Mutational analysis of a minibinder against SecB

A phenylalanine on a helix of the target, preprotein translocase subunit SecB, lay amid the site examined here, flanked by a proline-bearing strand and another helix. The binder was a helical miniprotein of 71 residues. All structures and outcomes below were computed, and no binding was measured.

Target sequence: MSIDSELILKNVRVKSLNYSINEAIDLSEIKDVDILISPTPKLVKDDIHSGVVELSVELFDEFYVENNKPFHIEIVVQGMFTDSDQTSNMNVFEKYFPNMISILYPYIRSYISATTGMFGIQNVQIPAINVYDLMQNLSESNNTK

Starting binder sequence: NKKNFFRRVFRLFKKIYEENEELFKEKGITFEKAFSRFIGKYAYYIAQGKLDEEELEKKLKEFVEEVKELQ

The two are predicted to dock like this:
């Protein structure tokens, strides 16, 4: 009989935040924000039941001025997770990687909304949809179904 | 570029999953479970973000072979 397992979030922190504006652009009406989402698993030495996900979100890119985009935001958030089932032969990512992303996404979404508001520009709300579906759309931007 | 690496991993995994859909259906493994398992088993390589497309395809084929051997 297996032990019931749950994914436990132990800590969330912002690793980095970068923000720059394009002074030539009217920031009162922001539309069509380009989004790049990049989750990265990070192993915990000698503990397969714990793991860190670094979730990076970039709004526009470093060429935002040249491409007449209103700003560039890059934020990286780290979430530390543990599987409550310490007897499993599967590492935490094998069982829970999509859940880790889904748990972290609202944090980054909230941070972007709060910081753009604090910066004196229009609050930017990245999509509140399933992050897995969003990643799927981004990975297929060059192709139709 | 390291920022686009995850997009390549996801795209290639989806392609392999769809090409082997009967296998995964027979094993009772959904897309999300299969992807999670792949990420976990290859987390070291994925964390480095240095595999080119050919190396990723090799890892994906190895993963499919491992799935065939599951009970």
């Amino acid at each position: 009989m297996s032990i019931d397992s749950e994914l436990i979030l132990k800590n969330v922190r912002v690793k980095s935040l970068n923000y720059s504006i394009n002074e030539a652009i009217d920031l009162s009406e922001i539309k069509d924000v380009d989004i790049l989402i990049s989750p990265t698993p990070k192993l915990v030495k000698d503990d397969i039941h714990s793991g860190v996900v670094e979730l990076s979100v970039e709004l526009f890119d470093e060429f935002y001025v040249e491409n007449n985009k209103p700003f560039h935001i890059e934020i990286v958030v780290q979430g530390m997770f543990t599987d409550s089932d310490q007897t499993s032969n599967m590492n935490v990512f094998e069982k829970y990687f999509p859940n880790m992303i889904s748990i972290l996404y609202p944090y980054i979404r909230s941070y972007i909304s709060a910081t753009t508001g604090m910066f004196g520009i229009q609050n930017v709300q990245i999509p509140a949809i399933n992050v897995y579906d969003l990643m799927q759309n981004l990975s297929e931007s060059n192709n139709t179904k | 570029n390291k920022k686009n690496f995850f997009r390549r991993v996801f795209r290639l995994f989806k392609k392999i999953y769809e090409e082997n859909e009967e296998l995964f259906k027979e094993k009772g493994i959904t897309f999300e479970k299969a992807f999670s398992r792949f990420i976990g088993k290859y987390a070291y390589y994925i964390a480095q973000g240095k595999l080119d497309e050919e190396e990723l395809e090799k890892k994906l084929k190895e993963f499919v072979e491992e799935v065939k051997e599951l009970q």

(1) The first candidate carried p.Phe6Trp in binder helix 1, where phenylalanine rested against target Pro39, Phe97 and Met135. It ranked far lower than the starting design, which remained the incumbent. No reliable binding pose emerged, suggesting that the larger ring was hard to accommodate in this particular sequence.

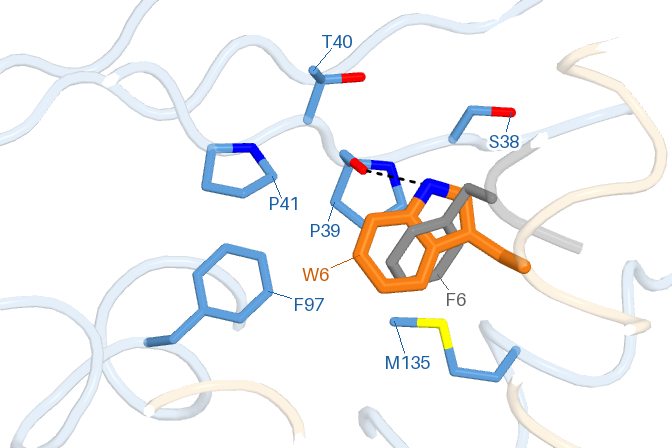
Mutation p.Phe6Trp near target Pro39, Phe97 and Met135, with the old side chain gray, the new one orange and target residues blue. The close-ups each come from a single predicted structure, whose polar contacts are dashed; only those that persist from model to model count as bonds in the text.

(2) In helix 2, p.Ser36Lys replaced a serine that hydrogen-bonded to the backbone of target Phe93, Glu94 and Phe97 and touched Pro98. Predicted affinity decreased sharply. The binder could not be placed with confidence, probably because a long lysine cannot reproduce a small hydroxyl's close approach to the backbone.

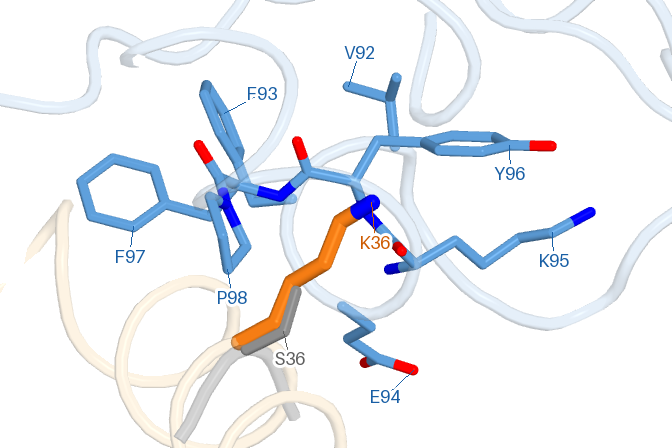
Mutation p.Ser36Lys overlaid on the incumbent's pose, with target Phe93, Glu94 and Phe97.

(3) This candidate combined p.Phe10Ile, p.Arg11Phe and p.Lys14Tyr. Phe10 had contacted target Tyr132, Met135, Gln136 and Ser139, Arg11 had grazed Ser139, and Lys14 had formed a salt bridge with Glu140. It came out far behind in the prediction. Ile10 met target Met135 and Leu138, Phe11 reached Ser139, Asn142 and Asn143, and Tyr14 hydrogen-bonded to Gln136. Binder Lys3 and Ala43 lost contacts in and near the target strand, so the binder may have shifted.

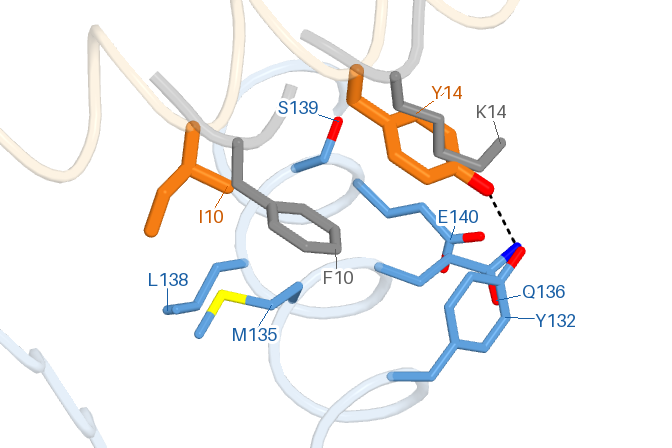
Mutations p.Phe10Ile and p.Lys14Tyr with target Met135, Gln136 and Glu140.

(4) Next came p.Arg7Lys, p.Glu32Leu and p.Ser36Gly. Arg7 had hydrogen-bonded to target Ser141, Glu32 had lain against Tyr132, and Ser36 had held the target backbone. The predicted effect was negative. Leu32 touched target Pro98 and Tyr132, while Lys7 and Gly36 made only glancing contacts. Loss of the serine's hydrogen bonds was a likely cause, though not isolated.

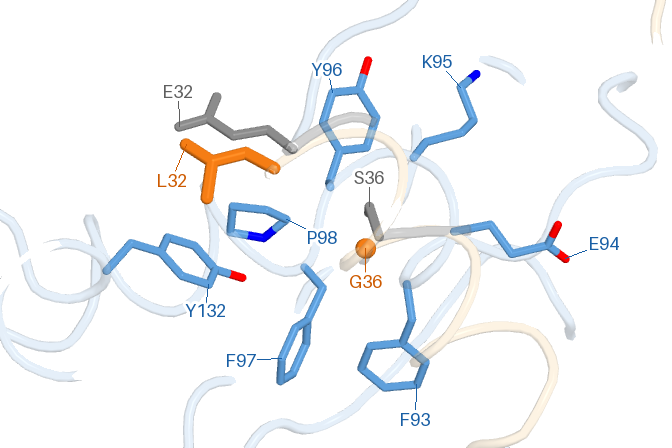
Mutations p.Ser36Gly and p.Glu32Leu with target Phe97, Pro98 and Tyr132.

(5) Mutations p.Lys3Ile and p.Ser36Pro replaced the same serine and a lysine that had salt bridges to target Glu58 and Glu74 and a backbone hydrogen bond to Ser38. The candidate ranked far lower, with no dependable pose. Proline lacks a hydroxyl and distorts helices, and isoleucine cannot pair with acids, so either could have been responsible.

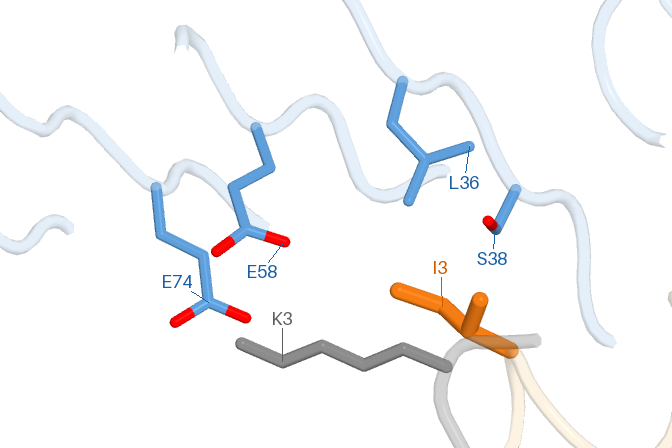
Mutation p.Lys3Ile with target Ser38, Glu58 and Glu74.

(6) In helix 2, p.Ala43Val enlarged a side chain lying against target Pro41 and Leu43. Predicted affinity increased, and this candidate became the incumbent. Valine kept both contacts and reached target Phe93, apparently filling spare hydrophobic space, although binder Phe10 lost target Ser139.

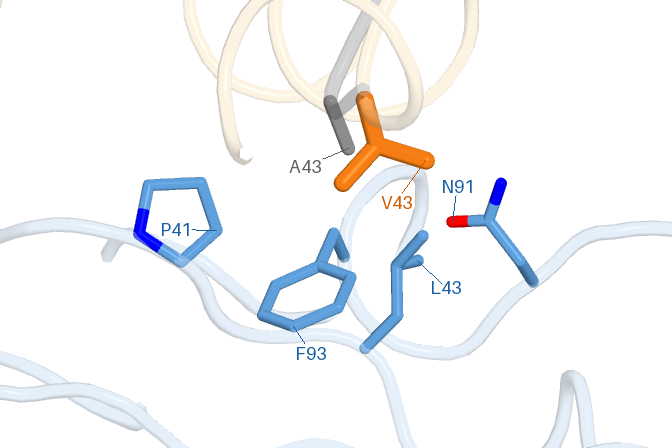
Mutation p.Ala43Val with target Pro41, Leu43 and Phe93.

(7) Mutations p.Ile39Phe and p.Ala47Ile added bulk one helical turn to either side of binder Val43. Ile39 had contacted target Phe97, and Ala47 had brushed Pro41. The predicted effect was strongly negative. The complex could not be modelled reliably, perhaps because one or both larger side chains crowded the interface.

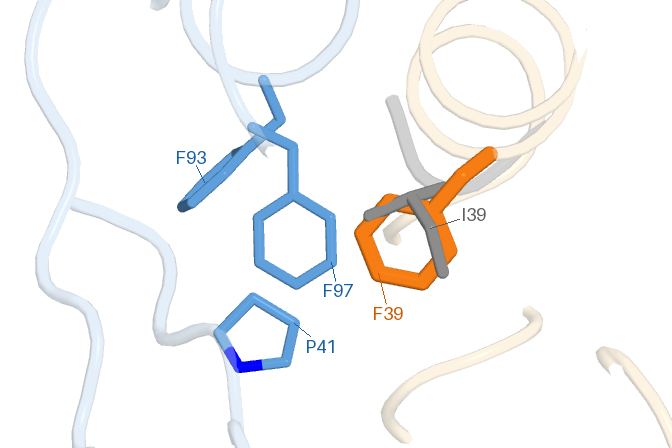
Mutation p.Ile39Phe with target Pro41, Phe93 and Phe97.

(8) This candidate paired p.Arg7Lys with p.Glu69Lys. Arg7 now lay against target Leu36, while Glu69 in helix 3 had no persistent target contact. The pair came out ahead in the prediction and was carried forward. Lys7 touched target Leu36 and Asn142, and Lys69 remained unengaged. Binder Lys3 gained a salt bridge to target Glu62, and binder Arg37 a backbone hydrogen bond to Glu94, though binder Phe10 and Phe35 lost Tyr132. Added positive charge may have suited this acidic target, but neither mutation was tested alone.

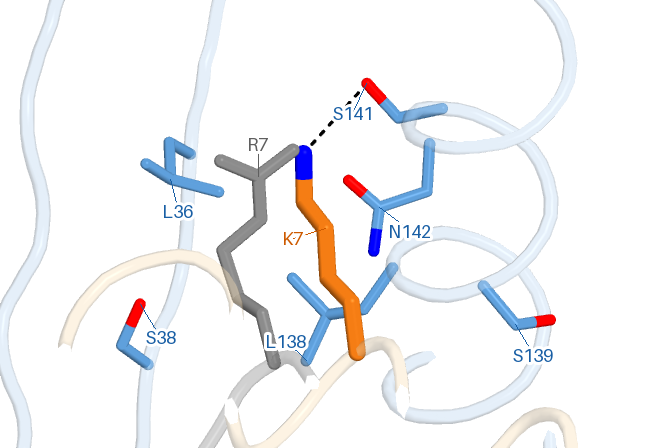
Mutation p.Arg7Lys with target Leu36 and Asn142.

(9) Mutations p.Lys3Glu and p.Ile46Glu introduced acids where Lys3 had engaged target Ser38, Glu58 and Glu62 and Ile46 had covered Pro41. Predicted affinity decreased steeply, and the binder's placement became uncertain. Repulsion from the target glutamates and a charge against the nonpolar proline were both plausible causes.

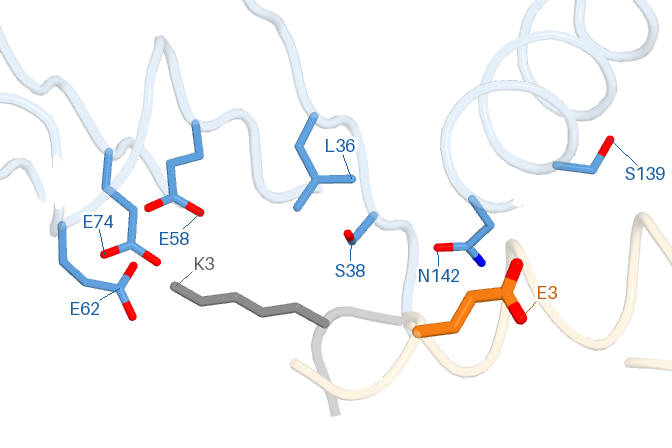
Mutation p.Lys3Glu overlaid on the incumbent's pose, with target Glu58 and Glu62.

(10) The next candidate carried p.Lys7Glu, p.Glu32Leu and p.Arg37Gln. Lys7 had contacted target Leu36 and Asn142, Glu32 had skimmed Pro98, Val131 and Tyr132, and Arg37 had shared a backbone hydrogen bond with Glu94. It ranked about level with the incumbent, which stayed. Glu7 and Gln37 made only marginal contacts, whereas Leu32 settled against target Pro98 and Tyr132 and binder Lys41 reached Glu94. Gains and losses may have cancelled.

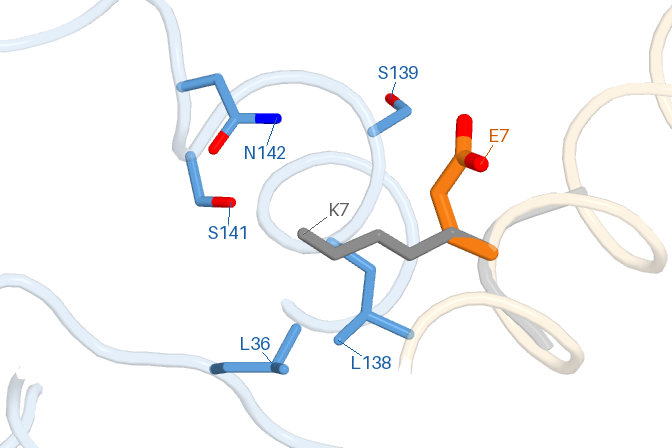
Mutation p.Lys7Glu with target Leu36, Leu138 and Asn142.

(11) Mutation p.Phe6Trp recurred, with Phe6 now touching target Pro39 and Phe97. Predicted affinity was essentially unchanged, and the mutation was not kept. Tryptophan spanned target Ser38 to Pro41, retained Phe97 and hydrogen-bonded to Thr40, gains possibly offset as binder Phe10 lost Gln136 and binder Arg37 lost its backbone bond. The contrast with candidate 1 indicated that the ring's effect depended on the rest of the binder.

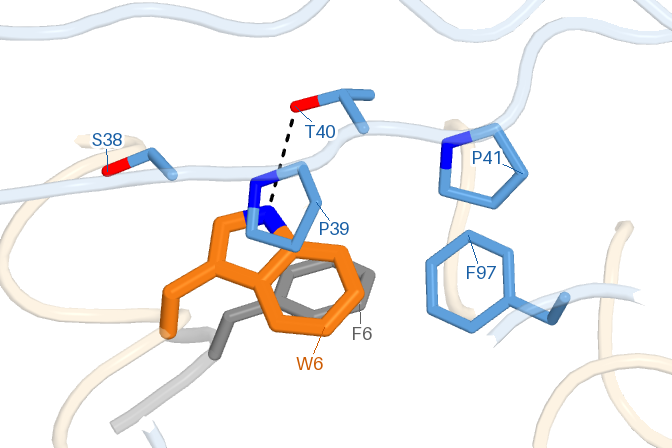
Mutation p.Phe6Trp with target Pro39, Thr40 and Phe97.

(12) Here p.Phe6Trp, again at the contact with target Pro39 and Phe97, was joined by p.Ile29Leu in a loop and p.Lys33Glu in helix 2, positions without stable target contacts. The candidate ranked higher and became the incumbent. Trp6 lay across target Ser38, Pro39, Pro41 and Phe97. Binder Phe10 exchanged target Gln136 and Ser139 for Leu134 and Leu138, and binder Phe13 reached Met135. Leu29 and Glu33 stayed unengaged, yet comparison with candidate 11 suggested that one or both helped indirectly, perhaps by favoring this more hydrophobic fit.

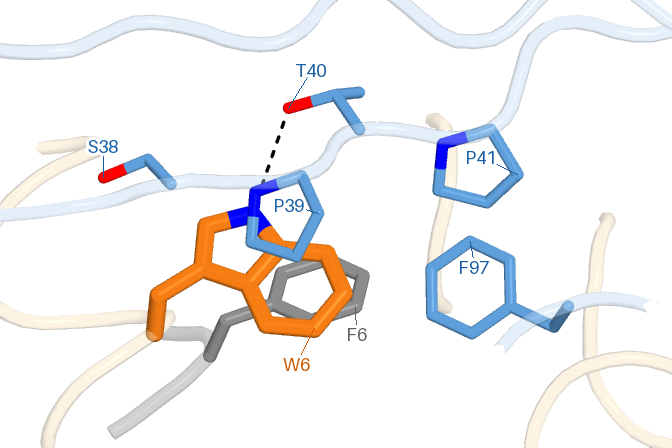
Mutation p.Phe6Trp with target Ser38, Pro39, Pro41 and Phe97.

(13) In helix 1, p.Asn4Tyr and p.Lys14Glu replaced an asparagine with no lasting target contact and a lysine that grazed target Met135 and Gln136. The candidate came out behind in the prediction. Tyr4 reached target Leu36 and Glu14 brushed Gln136, but binder Phe10 lost Leu138 and binder Phe13 lost Met135. Those nonpolar losses may have outweighed the gains.

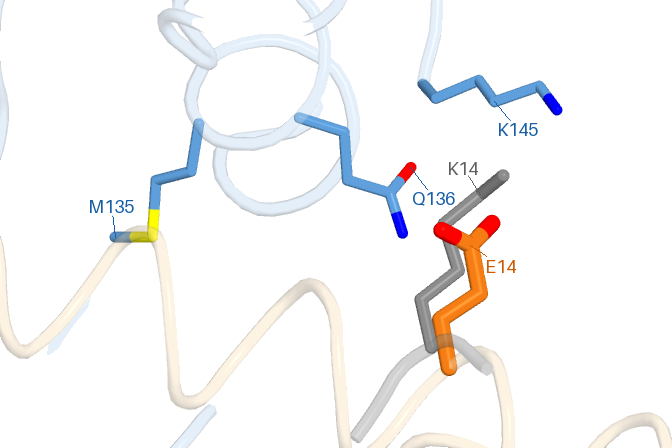
Mutation p.Lys14Glu with target Met135 and Gln136.

(14) Mutations p.Phe35Leu and p.Val43Ile altered helix 2, where Phe35 contacted target Phe97 and Val131, and Val43 contacted Pro41, Leu43 and Phe93. A large decrease in predicted affinity followed. Ile43 kept the same partners, while Leu35 lost target Phe97 and scarcely reached Val131. The missing aromatic ring seemed the likelier cause, although crowding by isoleucine could not be excluded.

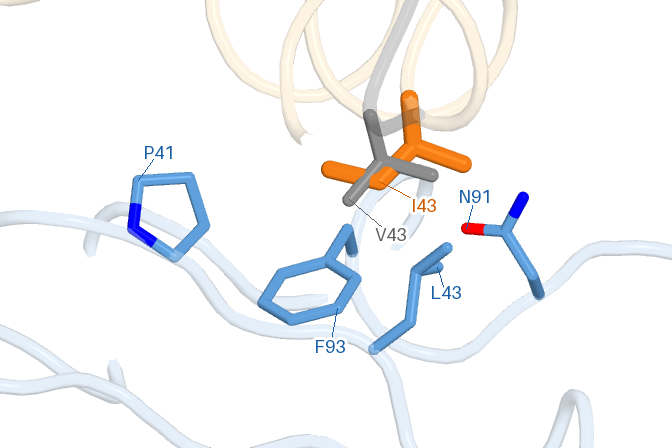
Mutation p.Val43Ile with target Pro41, Leu43 and Phe93.

(15) This candidate combined p.Trp6Phe, p.Phe35Leu and p.Gly40Gln. Trp6 had covered the target strand and Phe97, Phe35 had touched Phe97 and Val131, and the Gly40 backbone had hydrogen-bonded to Asn91. It ranked far lower and yielded no trustworthy pose. Shrinking both side chains beside target Phe97 may have loosened the core, and glutamine may not have fitted where glycine sat.

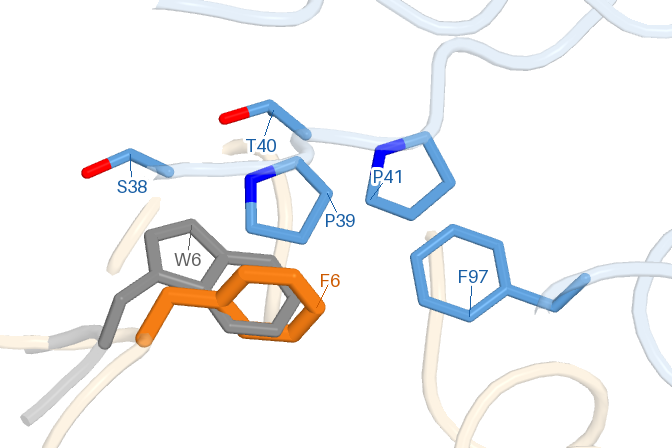
Mutation p.Trp6Phe overlaid on the incumbent's pose, with target Pro39, Pro41 and Phe97.

(16) Mutation p.Glu32Asn removed a charge beside target Pro98 and Val131. The predicted effect was roughly neutral, and the incumbent stood. Asn32 kept target Pro98 and traded Val131 for Tyr132, suggesting that this position did not require an acid.

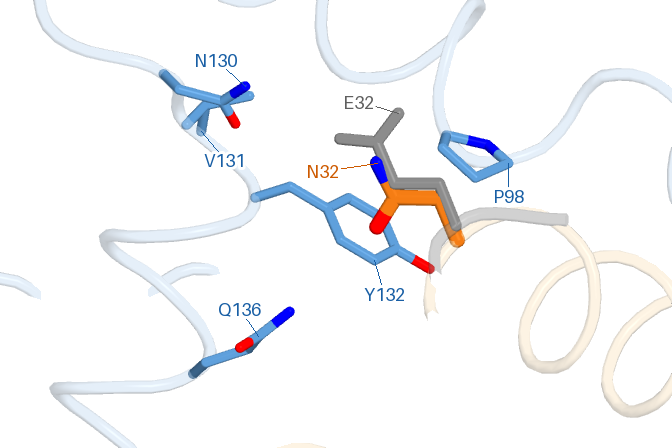
Mutation p.Glu32Asn with target Pro98, Val131 and Tyr132.

(17) Mutations p.Phe10Tyr, p.Phe35Asp and p.Gly40Arg came together. Phe10 had contacted target Pro39, Leu134, Met135 and Leu138, Phe35 had met Phe97 and Val131, and Gly40 had bonded to Asn91. The candidate came out far behind in the prediction, without a well-defined pose. Polar groups in hydrophobic surroundings, especially aspartate, and bulk in place of glycine could each have contributed.

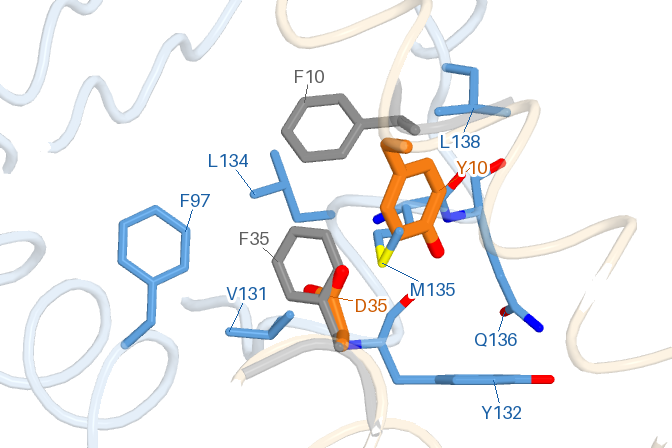
Mutations p.Phe10Tyr and p.Phe35Asp overlaid on the incumbent's pose, with target Phe97, Val131 and Met135.

Candidate 12 was the best design overall, ranking far higher than the start, with a confidently predicted interface. It carried p.Phe6Trp, p.Arg7Lys, p.Ile29Leu, p.Lys33Glu, p.Ala43Val and p.Glu69Lys.

Final binder sequence: NKKNFWKRVFRLFKKIYEENEELFKEKGLTFEEAFSRFIGKYVYYIAQGKLDEEELEKKLKEFVEEVKKLQ

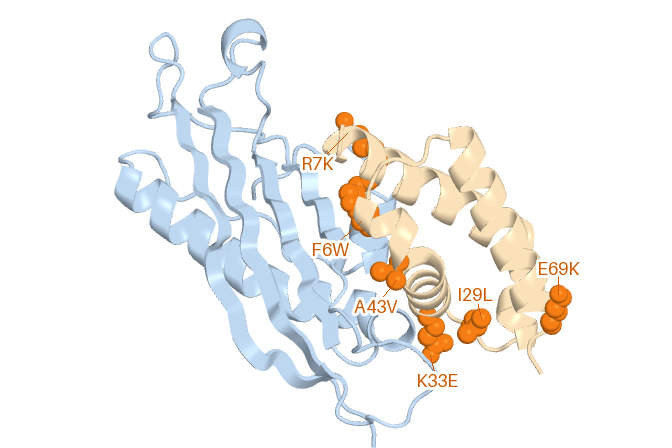
The final complex, with the target pale blue, the binder pale orange and side chains that differ from the start as orange spheres.

The predictions favored a hydrophobic binder face around target Phe97, formed by an aromatic residue at position 6 together with Phe35 and Ile39. Tryptophan suited position 6 only after other mutations were present. Binder Phe10, Phe13 and Phe31 covered target Met135, while binder Val43 and Ile46 covered target Pro41. Valine in place of alanine at 43 was the only predicted gain from a lone mutation. The favored polar features were binder Ser36, with its small hydroxyl against the target backbone, Gly40 beside target Asn91, and Lys3 facing the target's acidic patch. Binder positions 7, 32 and 37 appeared more permissive.

The predictions argued against replacing Ser36 and, on evidence from combined mutations only, against removing the positive charge at binder position 3, giving up phenylalanine at 10 or 35, adding bulk at 39, 40 or 47, and placing an acid at 46.